A nanobody against a META domain-containing protein from Paracoccaceae

The surface we are looking at is a helix, the loop leading into it, and a few neighboring residues of a META domain-containing protein from Paracoccaceae. A nanobody covers this patch, where small and nonpolar side chains lie among arginines. Every structure and outcome here is a computed prediction, and nothing has been measured in the laboratory.

Here is the target: MALATGACIADETMTTEPETGSAWELLRLDGAPFPARATLTFPEPGLVAGLAPCNSFSGDLLAPLPAFRLGPARVTRRACADLPAEGRFFAALGAVTMAAVQGDTLTLSAPGGPEMIFARVQP

And here is the starting nanobody: QLQLVESGGGLVQAGGSLRLSCTASGSTLDMGWFRQGPGKEREFVAYIAESVGMIYYADSVKGRFTISRDNAKNTLYLQMNSLKSEDTAVYYCAATYTSSGKVYEVWGKGTRVTVSS

Folding the sequences together gives this model.
Amino acid sequence: MALATGACIADETMTTEPETGSAWELLRLDGAPFPARATLTFPEPGLVAGLAPCNSFSGDLLAPLPAFRLGPARVTRRACADLPAEGRFFAALGAVTMAAVQGDTLTLSAPGGPEMIFARVQP
Amino acid sequence: QLQLVESGGGLVQAGGSLRLSCTASGSTLDMGWFRQGPGKEREFVAYIAESVGMIYYADSVKGRFTISRDNAKNTLYLQMNSLKSEDTAVYYCAATYTSSGKVYEVWGKGTRVTVSS
Repeated sequence: MALATGACIADETMTTEPETGSAWELLRLDGAPFPARATLTFPEPGLVAGLAPCNSFSGDLLAPLPAFRLGPARVTRRACADLPAEGRFFAALGAVTMAAVQGDTLTLSAPGGPEMIFARVQP
Repeated sequence: QLQLVESGGGLVQAGGSLRLSCTASGSTLDMGWFRQGPGKEREFVAYIAESVGMIYYADSVKGRFTISRDNAKNTLYLQMNSLKSEDTAVYYCAATYTSSGKVYEVWGKGTRVTVSS
């Protein structure tokens, strides 16, 4: 009988792309807990927005998901003590090329590049 | 492992000037200055956010301090003019950098500035 393989592959172990309206909070960057608050949202197809440690931001995706290629971000101009963490956040976000959702986890990554692990949150 | 070494701290009288330097052992993205006064939390002073094309100053230092960098020498500067006693602190350099495709944050050990009245 061919029962077990289809269900495991299709539903629970498959990666998907982040859906429109979803919201995510950064937990880890490059394997370490992220020391500040940062979020990522997908308010419309082709658009990304969120909160960086000091600033809010938005930008256009230059390729359809699950590719992740963020164009120039539009960023507010607020300084705070977490600017170094914000710099890491934006540098990583500009370098990742793939998005994968598995359950309540969003992973942004690139081969040989940064890895960002987000948890799903309410928009 | 990128290293940051601050220098240029010392004792200076109020109203005086001092120039801090921070030399990185390799290329960096963002760089900036933070400080920690006696009994206080570390606070932001000035920051060059290359990742988003911005330069920031704390309100307490605007018009008196100037941040700059020389990328050929991997060196960040802080020119401090019209110094006040409340500028007394250990000044720390911080930077972000990419290594093997990953993004890191690094801090120097600090340089002490004492402003006497």

We number each chain sequentially, without an antibody numbering scheme. Every edit is in the binder, and each round is compared with the best design so far, which we call the parent.

Round one changes Y to V at position 47, V to L at 52, and Y to E at 56. Binder Y47 rests on target L83 and P84, V52 on target V75 and F90, and Y56 on target R77 through A79 and L83. The variant ranks far lower. It cannot be placed reliably on the target. Losing two aromatic rings may be costly, but we cannot separate the edits.

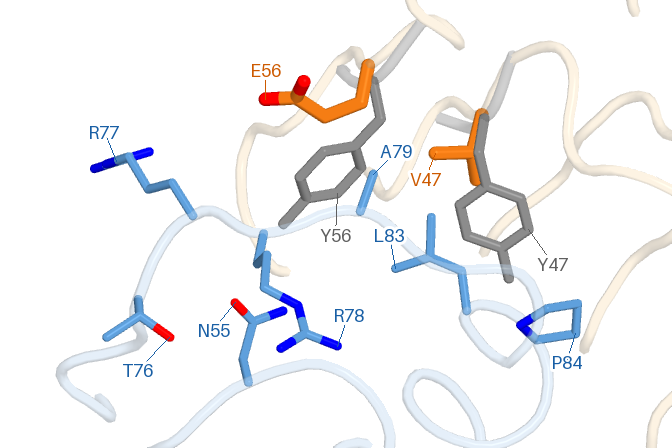
Y to E at 56 and Y to V at 47, overlaid on the parent's pose, with old side chains gray, new ones orange, and target residues, including R77 and L83, blue. In every panel, a dashed line is a polar contact in that particular model; the description keeps to bonds found in a majority of the models.

Round two changes S to I at position 51, where the serine only grazes target G87 and F90. Predicted affinity increases greatly, and this becomes the parent. Isoleucine settles against target F90 and A91, probably covering nonpolar helix surface that serine leaves open.

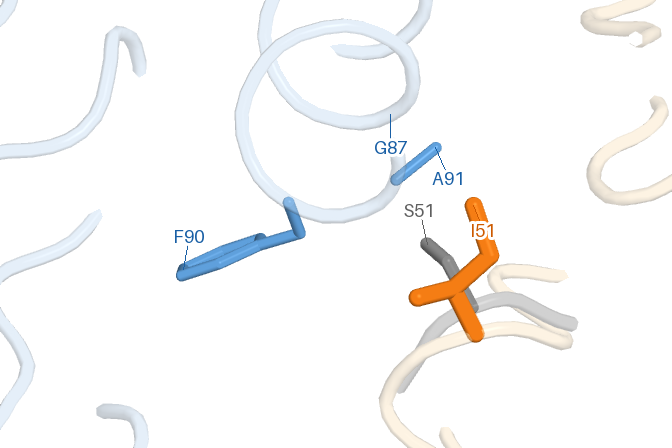
S to I at 51, beside target G87, F90 and A91.

Round three tries V to Y at position 103. The valine touches target R88, A91 and A92, and its backbone hydrogen-bonds to target D30 and R88. This design ranks lower. Tyrosine reaches target A95 and P114, and hydrogen bonds appear elsewhere, but the bond to D30 goes. The contacts do not clearly explain the net loss.

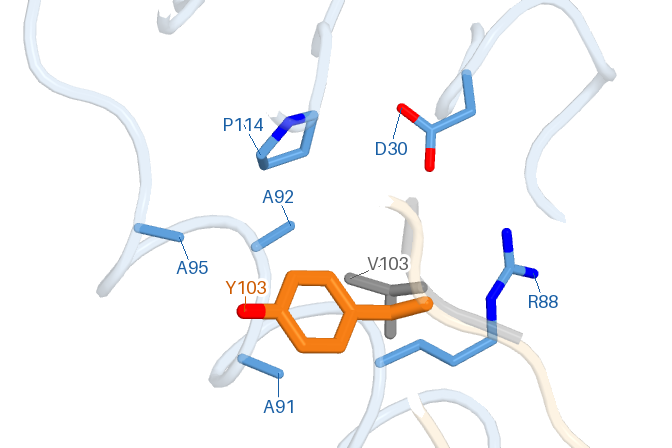
V to Y at 103, with target D30, R88, A95 and P114.

In round four we have G to W at position 101, a glycine that skims target G112, G113 and P114. The edit is predicted to weaken binding. Tryptophan does lie against target G112 and G113, so the cost may come from restricting a binder loop that benefits from glycine's flexibility.

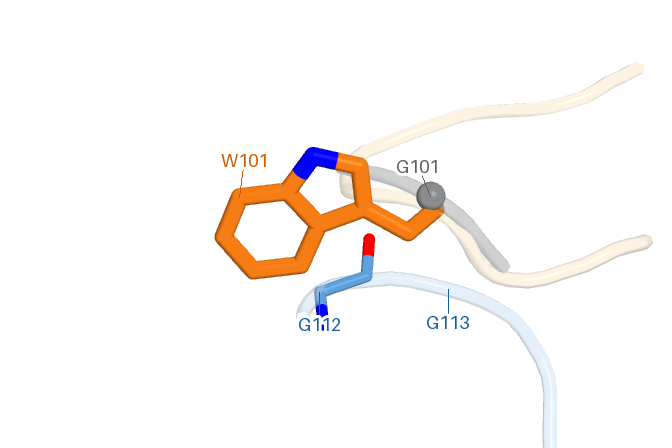
G to W at 101, beside target G112 and G113.

Round five changes I to V at position 51, which rests on target F90 and A91. Predicted affinity is essentially unchanged, and the parent keeps isoleucine. Valine holds both contacts, suggesting that a slightly smaller branched hydrocarbon is enough.

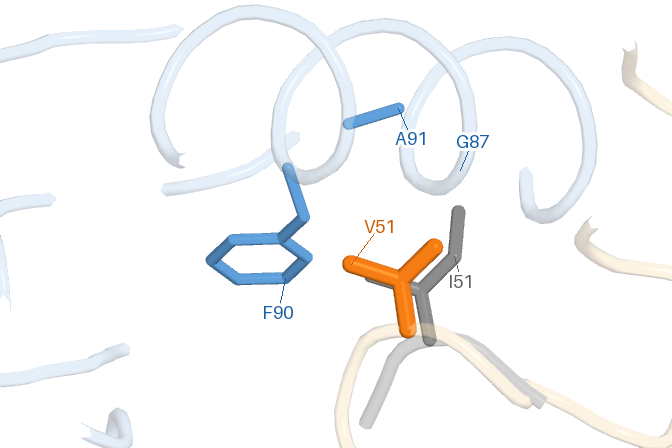
I to V at 51, with target G87, F90 and A91.

Round six combines Y to T at position 56, V to L at 103, and Y to F at 104. Binder Y56 lies along the target's R77 loop, V103 sits on the target helix, and Y104 brushes target R88. Predicted affinity decreases sharply. No dependable pose emerges, so we have no contacts to explain why.

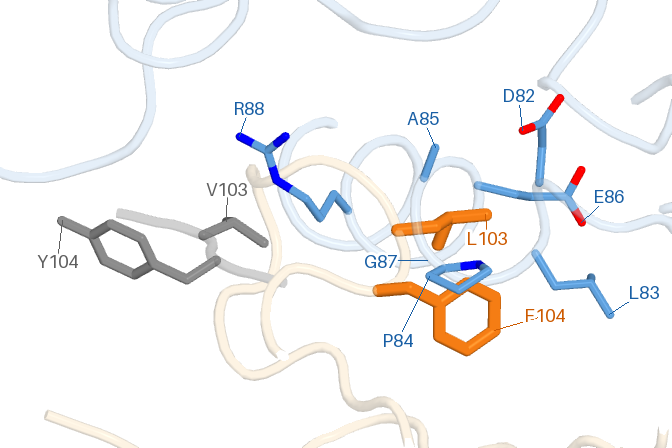
V to L at 103 and Y to F at 104, overlaid on the parent's pose near target D82 through R88.

Round seven changes Y to G at position 47. This tyrosine covers target L83 and P84 and hydrogen-bonds to the L83 backbone. The result ranks far lower. Its placement is uncertain, plausibly because removing the side chain takes away an anchor.

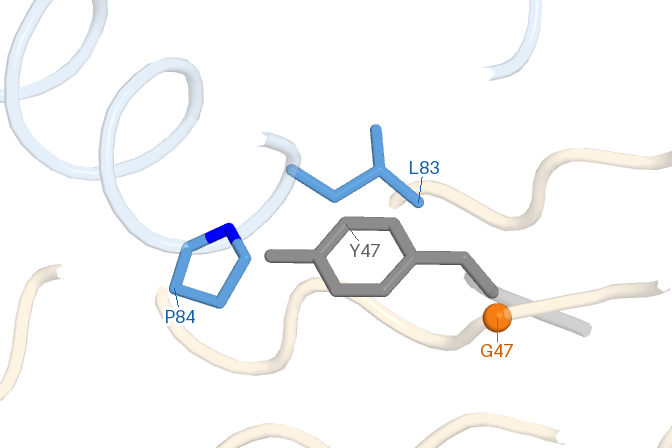
Y to G at 47, beside target L83 and P84.

Round eight brings V to T at position 52, Y to W at 56, and E to Y at 105. The old residues touch, respectively, target V75 and F90, the target's R77 loop, and target P84 and R88. Together the edits are predicted to weaken binding greatly. The modelled complex is too uncertain to show which one is responsible.

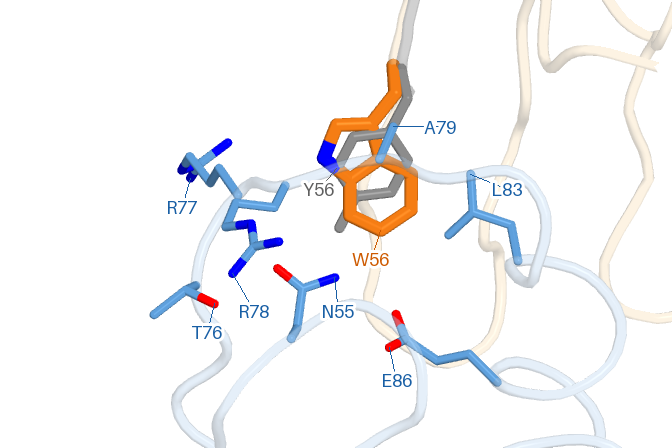
Y to W at 56, near target R77, R78, A79 and L83.

Round nine makes T to V at position 96, S to G at 100, and V to Y at 103. Binder T96 meets target G87 and R88, S100 grazes target G112, and V103 holds the helix and its bond to target D30. The variant ranks far higher, and all three edits carry forward.

Binder V96 adds target P84, G100 still hardly meets the target, and Y103 again gains target A95 and P114 while losing the D30 bond. As in round three, binder E105 bonds to the backbone of target A85. Since the tyrosine alone ranks lower, the gain seems to need one or both of its companions, perhaps through valine's nonpolar fit on the helix.

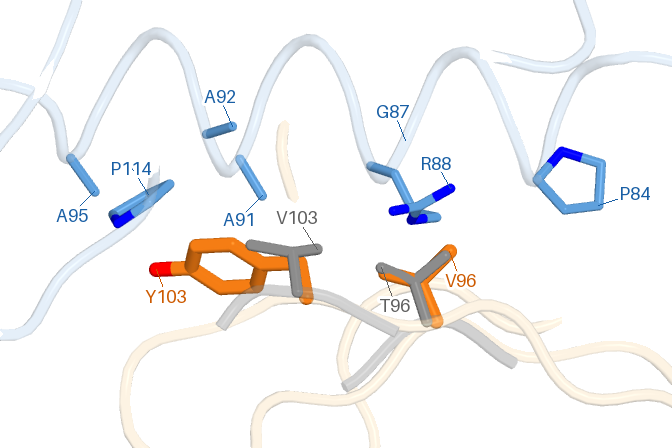
V to Y at 103 and T to V at 96, with target P84, R88, A95 and P114.

Round ten changes V to N at position 96, which sits against target P84, G87 and R88. Predicted affinity decreases steeply. Asparagine hydrogen-bonds to the P84 backbone but stays packed only against G87, and binder Y47 loses its bond to target L83. The new polar bond apparently cannot repay those losses.

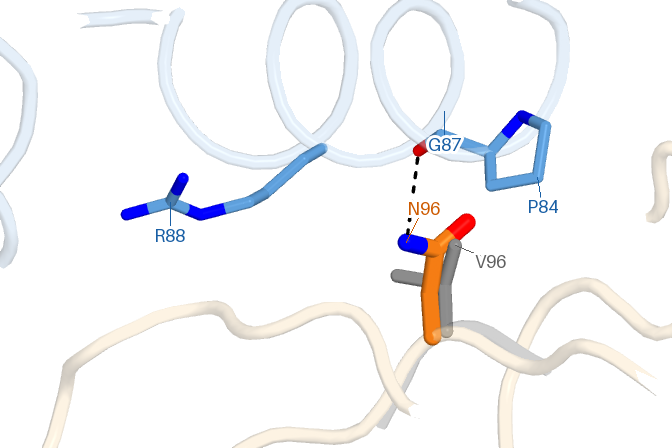
V to N at 96, facing target P84, G87 and R88.

For round eleven, the edit is Y to M at position 47, the tyrosine over target L83 and P84. This ranks far below the parent. Methionine touches both residues but loses the bond to the L83 backbone, and binder Y103 and E105 each lose a contact. Nonpolar bulk alone seems a poor substitute for the ring and its hydroxyl.

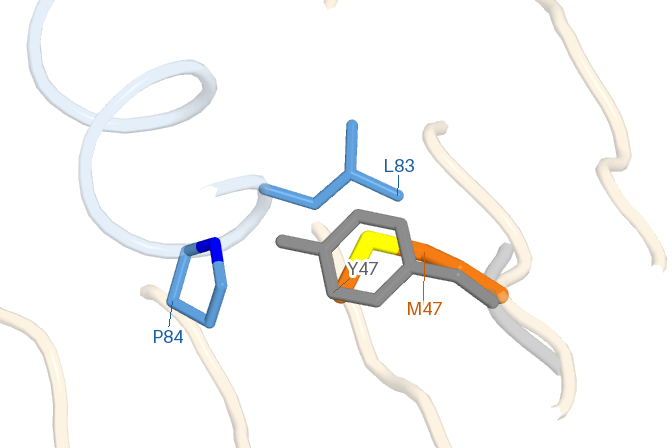
Y to M at 47, with target L83 and P84.

Round twelve changes I to M at position 51, where isoleucine now meets target G87, F90 and A91. Predicted affinity decreases. Methionine keeps only A91, suggesting that a flexible, unbranched chain fits here less well than isoleucine or valine.

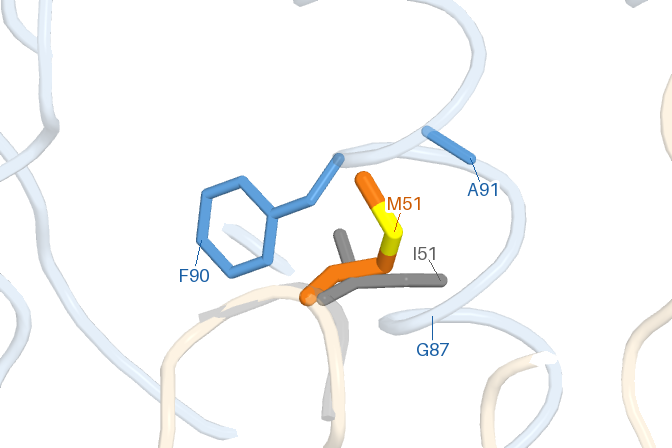
I to M at 51, near target G87, F90 and A91.

Round thirteen joins I to T at position 51, V to I at 52, and M to S at 54. Binder I51 sits on the helix, V52 on target V75 and F90, and M54 on target R77. The combination ranks lower. Binder I52 keeps valine's partners, while T51 and S54 scarcely reach theirs, so reduced packing is a likely cause.

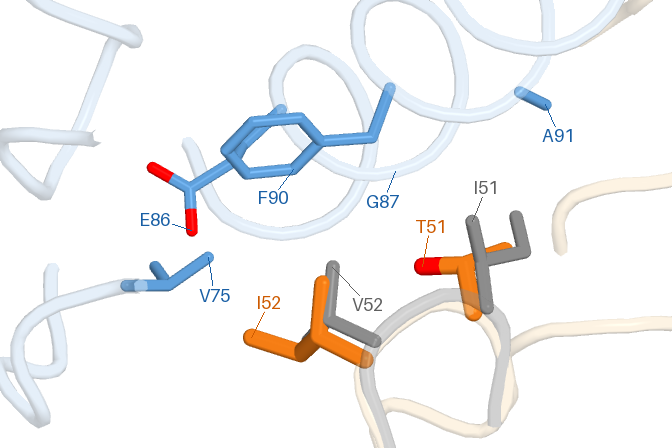
I to T at 51 and V to I at 52, with target V75, F90 and A91.

Round fourteen has Y to R at position 47, G to L at 101, and Y to F at 103. Binder Y47 covers target L83 and P84, G101 skims the target's G112 turn, and Y103 spans the helix and target P114. The set is predicted to weaken binding severely. There is no trustworthy pose. Losing Y47 would fit earlier rounds, though it is not isolated here.

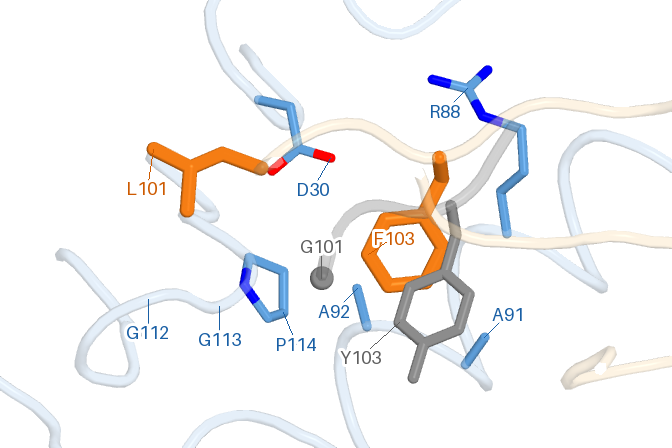
Y to F at 103 and G to L at 101, near target R88, G112 and P114.

Round fifteen changes Y to D at position 103, where tyrosine contacts target R88, A91, A92, A95 and P114. We see a large decrease in predicted affinity. Aspartate bonds to the A92 backbone but gives up packing on A92, A95 and P114, and binder K102 loses its bond to target G113. A short, charged group probably suits this largely nonpolar patch poorly.

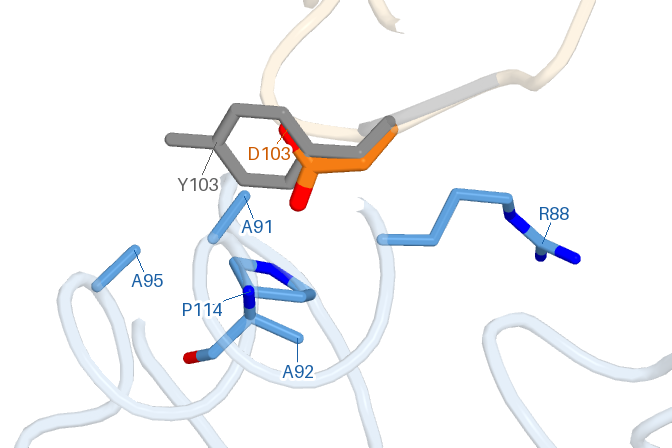
Y to D at 103, with target R88, A91, A92, A95 and P114.

Round sixteen makes V to A at position 52, G to V at 100, and Y to R at 104. Binder V52 rests on target V75 and F90, while G100 and Y104 brush target G112 and R88, respectively. The design ranks far lower. Neither A52 nor V100 keeps a stable contact, and binder R104 puts positive charge near target R88. Lost packing and repulsion may both contribute.

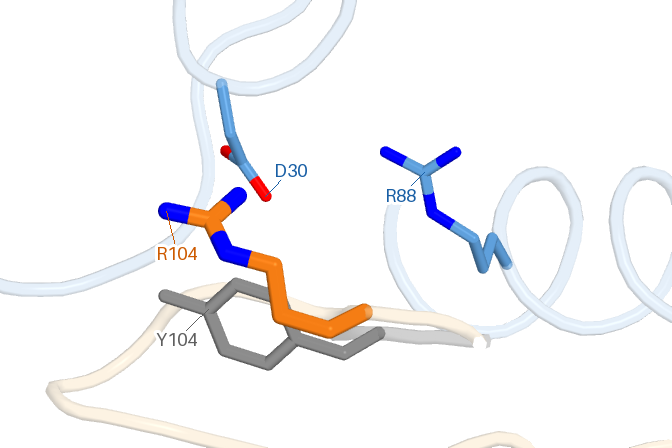
Y to R at 104, near target D30 and R88.

Round seventeen combines Y to W at position 47, Y to N at 56, and G to T at 101. The tyrosines cover target R77 through A79, L83 and P84, and the glycine lies by the target's G112 turn. Predicted affinity decreases greatly. Binder W47 still packs but lacks the bond to target L83, and N56 bonds to the backbone of target R77 but covers less of the loop. Binder T101 meets the turn, while K102 loses its salt bridge to target D30 and its bond to target G113. Any of these changes could matter.

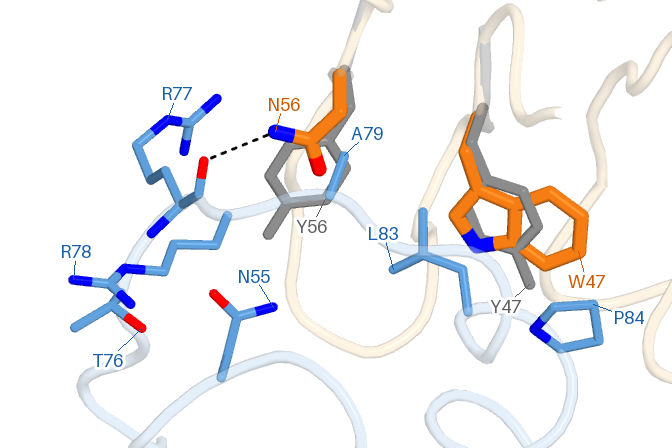
Y to N at 56 and Y to W at 47, with target R77, A79, L83 and P84.

The best design overall is the one from round nine, which ranks far higher than the start. It carries S to I at position 51, T to V at 96, S to G at 100, and V to Y at 103.

Here is its sequence: QLQLVESGGGLVQAGGSLRLSCTASGSTLDMGWFRQGPGKEREFVAYIAEIVGMIYYADSVKGRFTISRDNAKNTLYLQMNSLKSEDTAVYYCAAVYTSGGKYYEVWGKGTRVTVSS

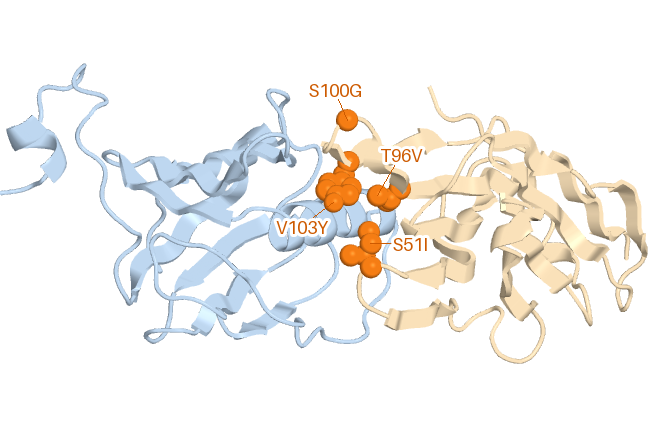
The final complex, with the target pale blue, the binder pale orange, and side chains that differ from the start as orange spheres.

So what does this target want? The predictions favor nonpolar cover along its helix, supported by hydrogen bonds to its backbone. On the binder, that means tyrosine at 47 over target L83 and P84, isoleucine or valine at 51 against target F90 and A91, and valine at 96. Tyrosine at 103 is favored in the company of V96 and G100, though not on its own. The best design also keeps V52, M54 and Y56 along the target loop and E105 on the helix, all edited only in groups. Binder F34, F44, K102 and W107 complete the interface but are untested.

The predictions disfavor replacing binder Y47, or placing serine or methionine at 51, asparagine at 96, tryptophan at 101, or aspartate at 103. With less certainty, they also argue against positive charge beside target R88.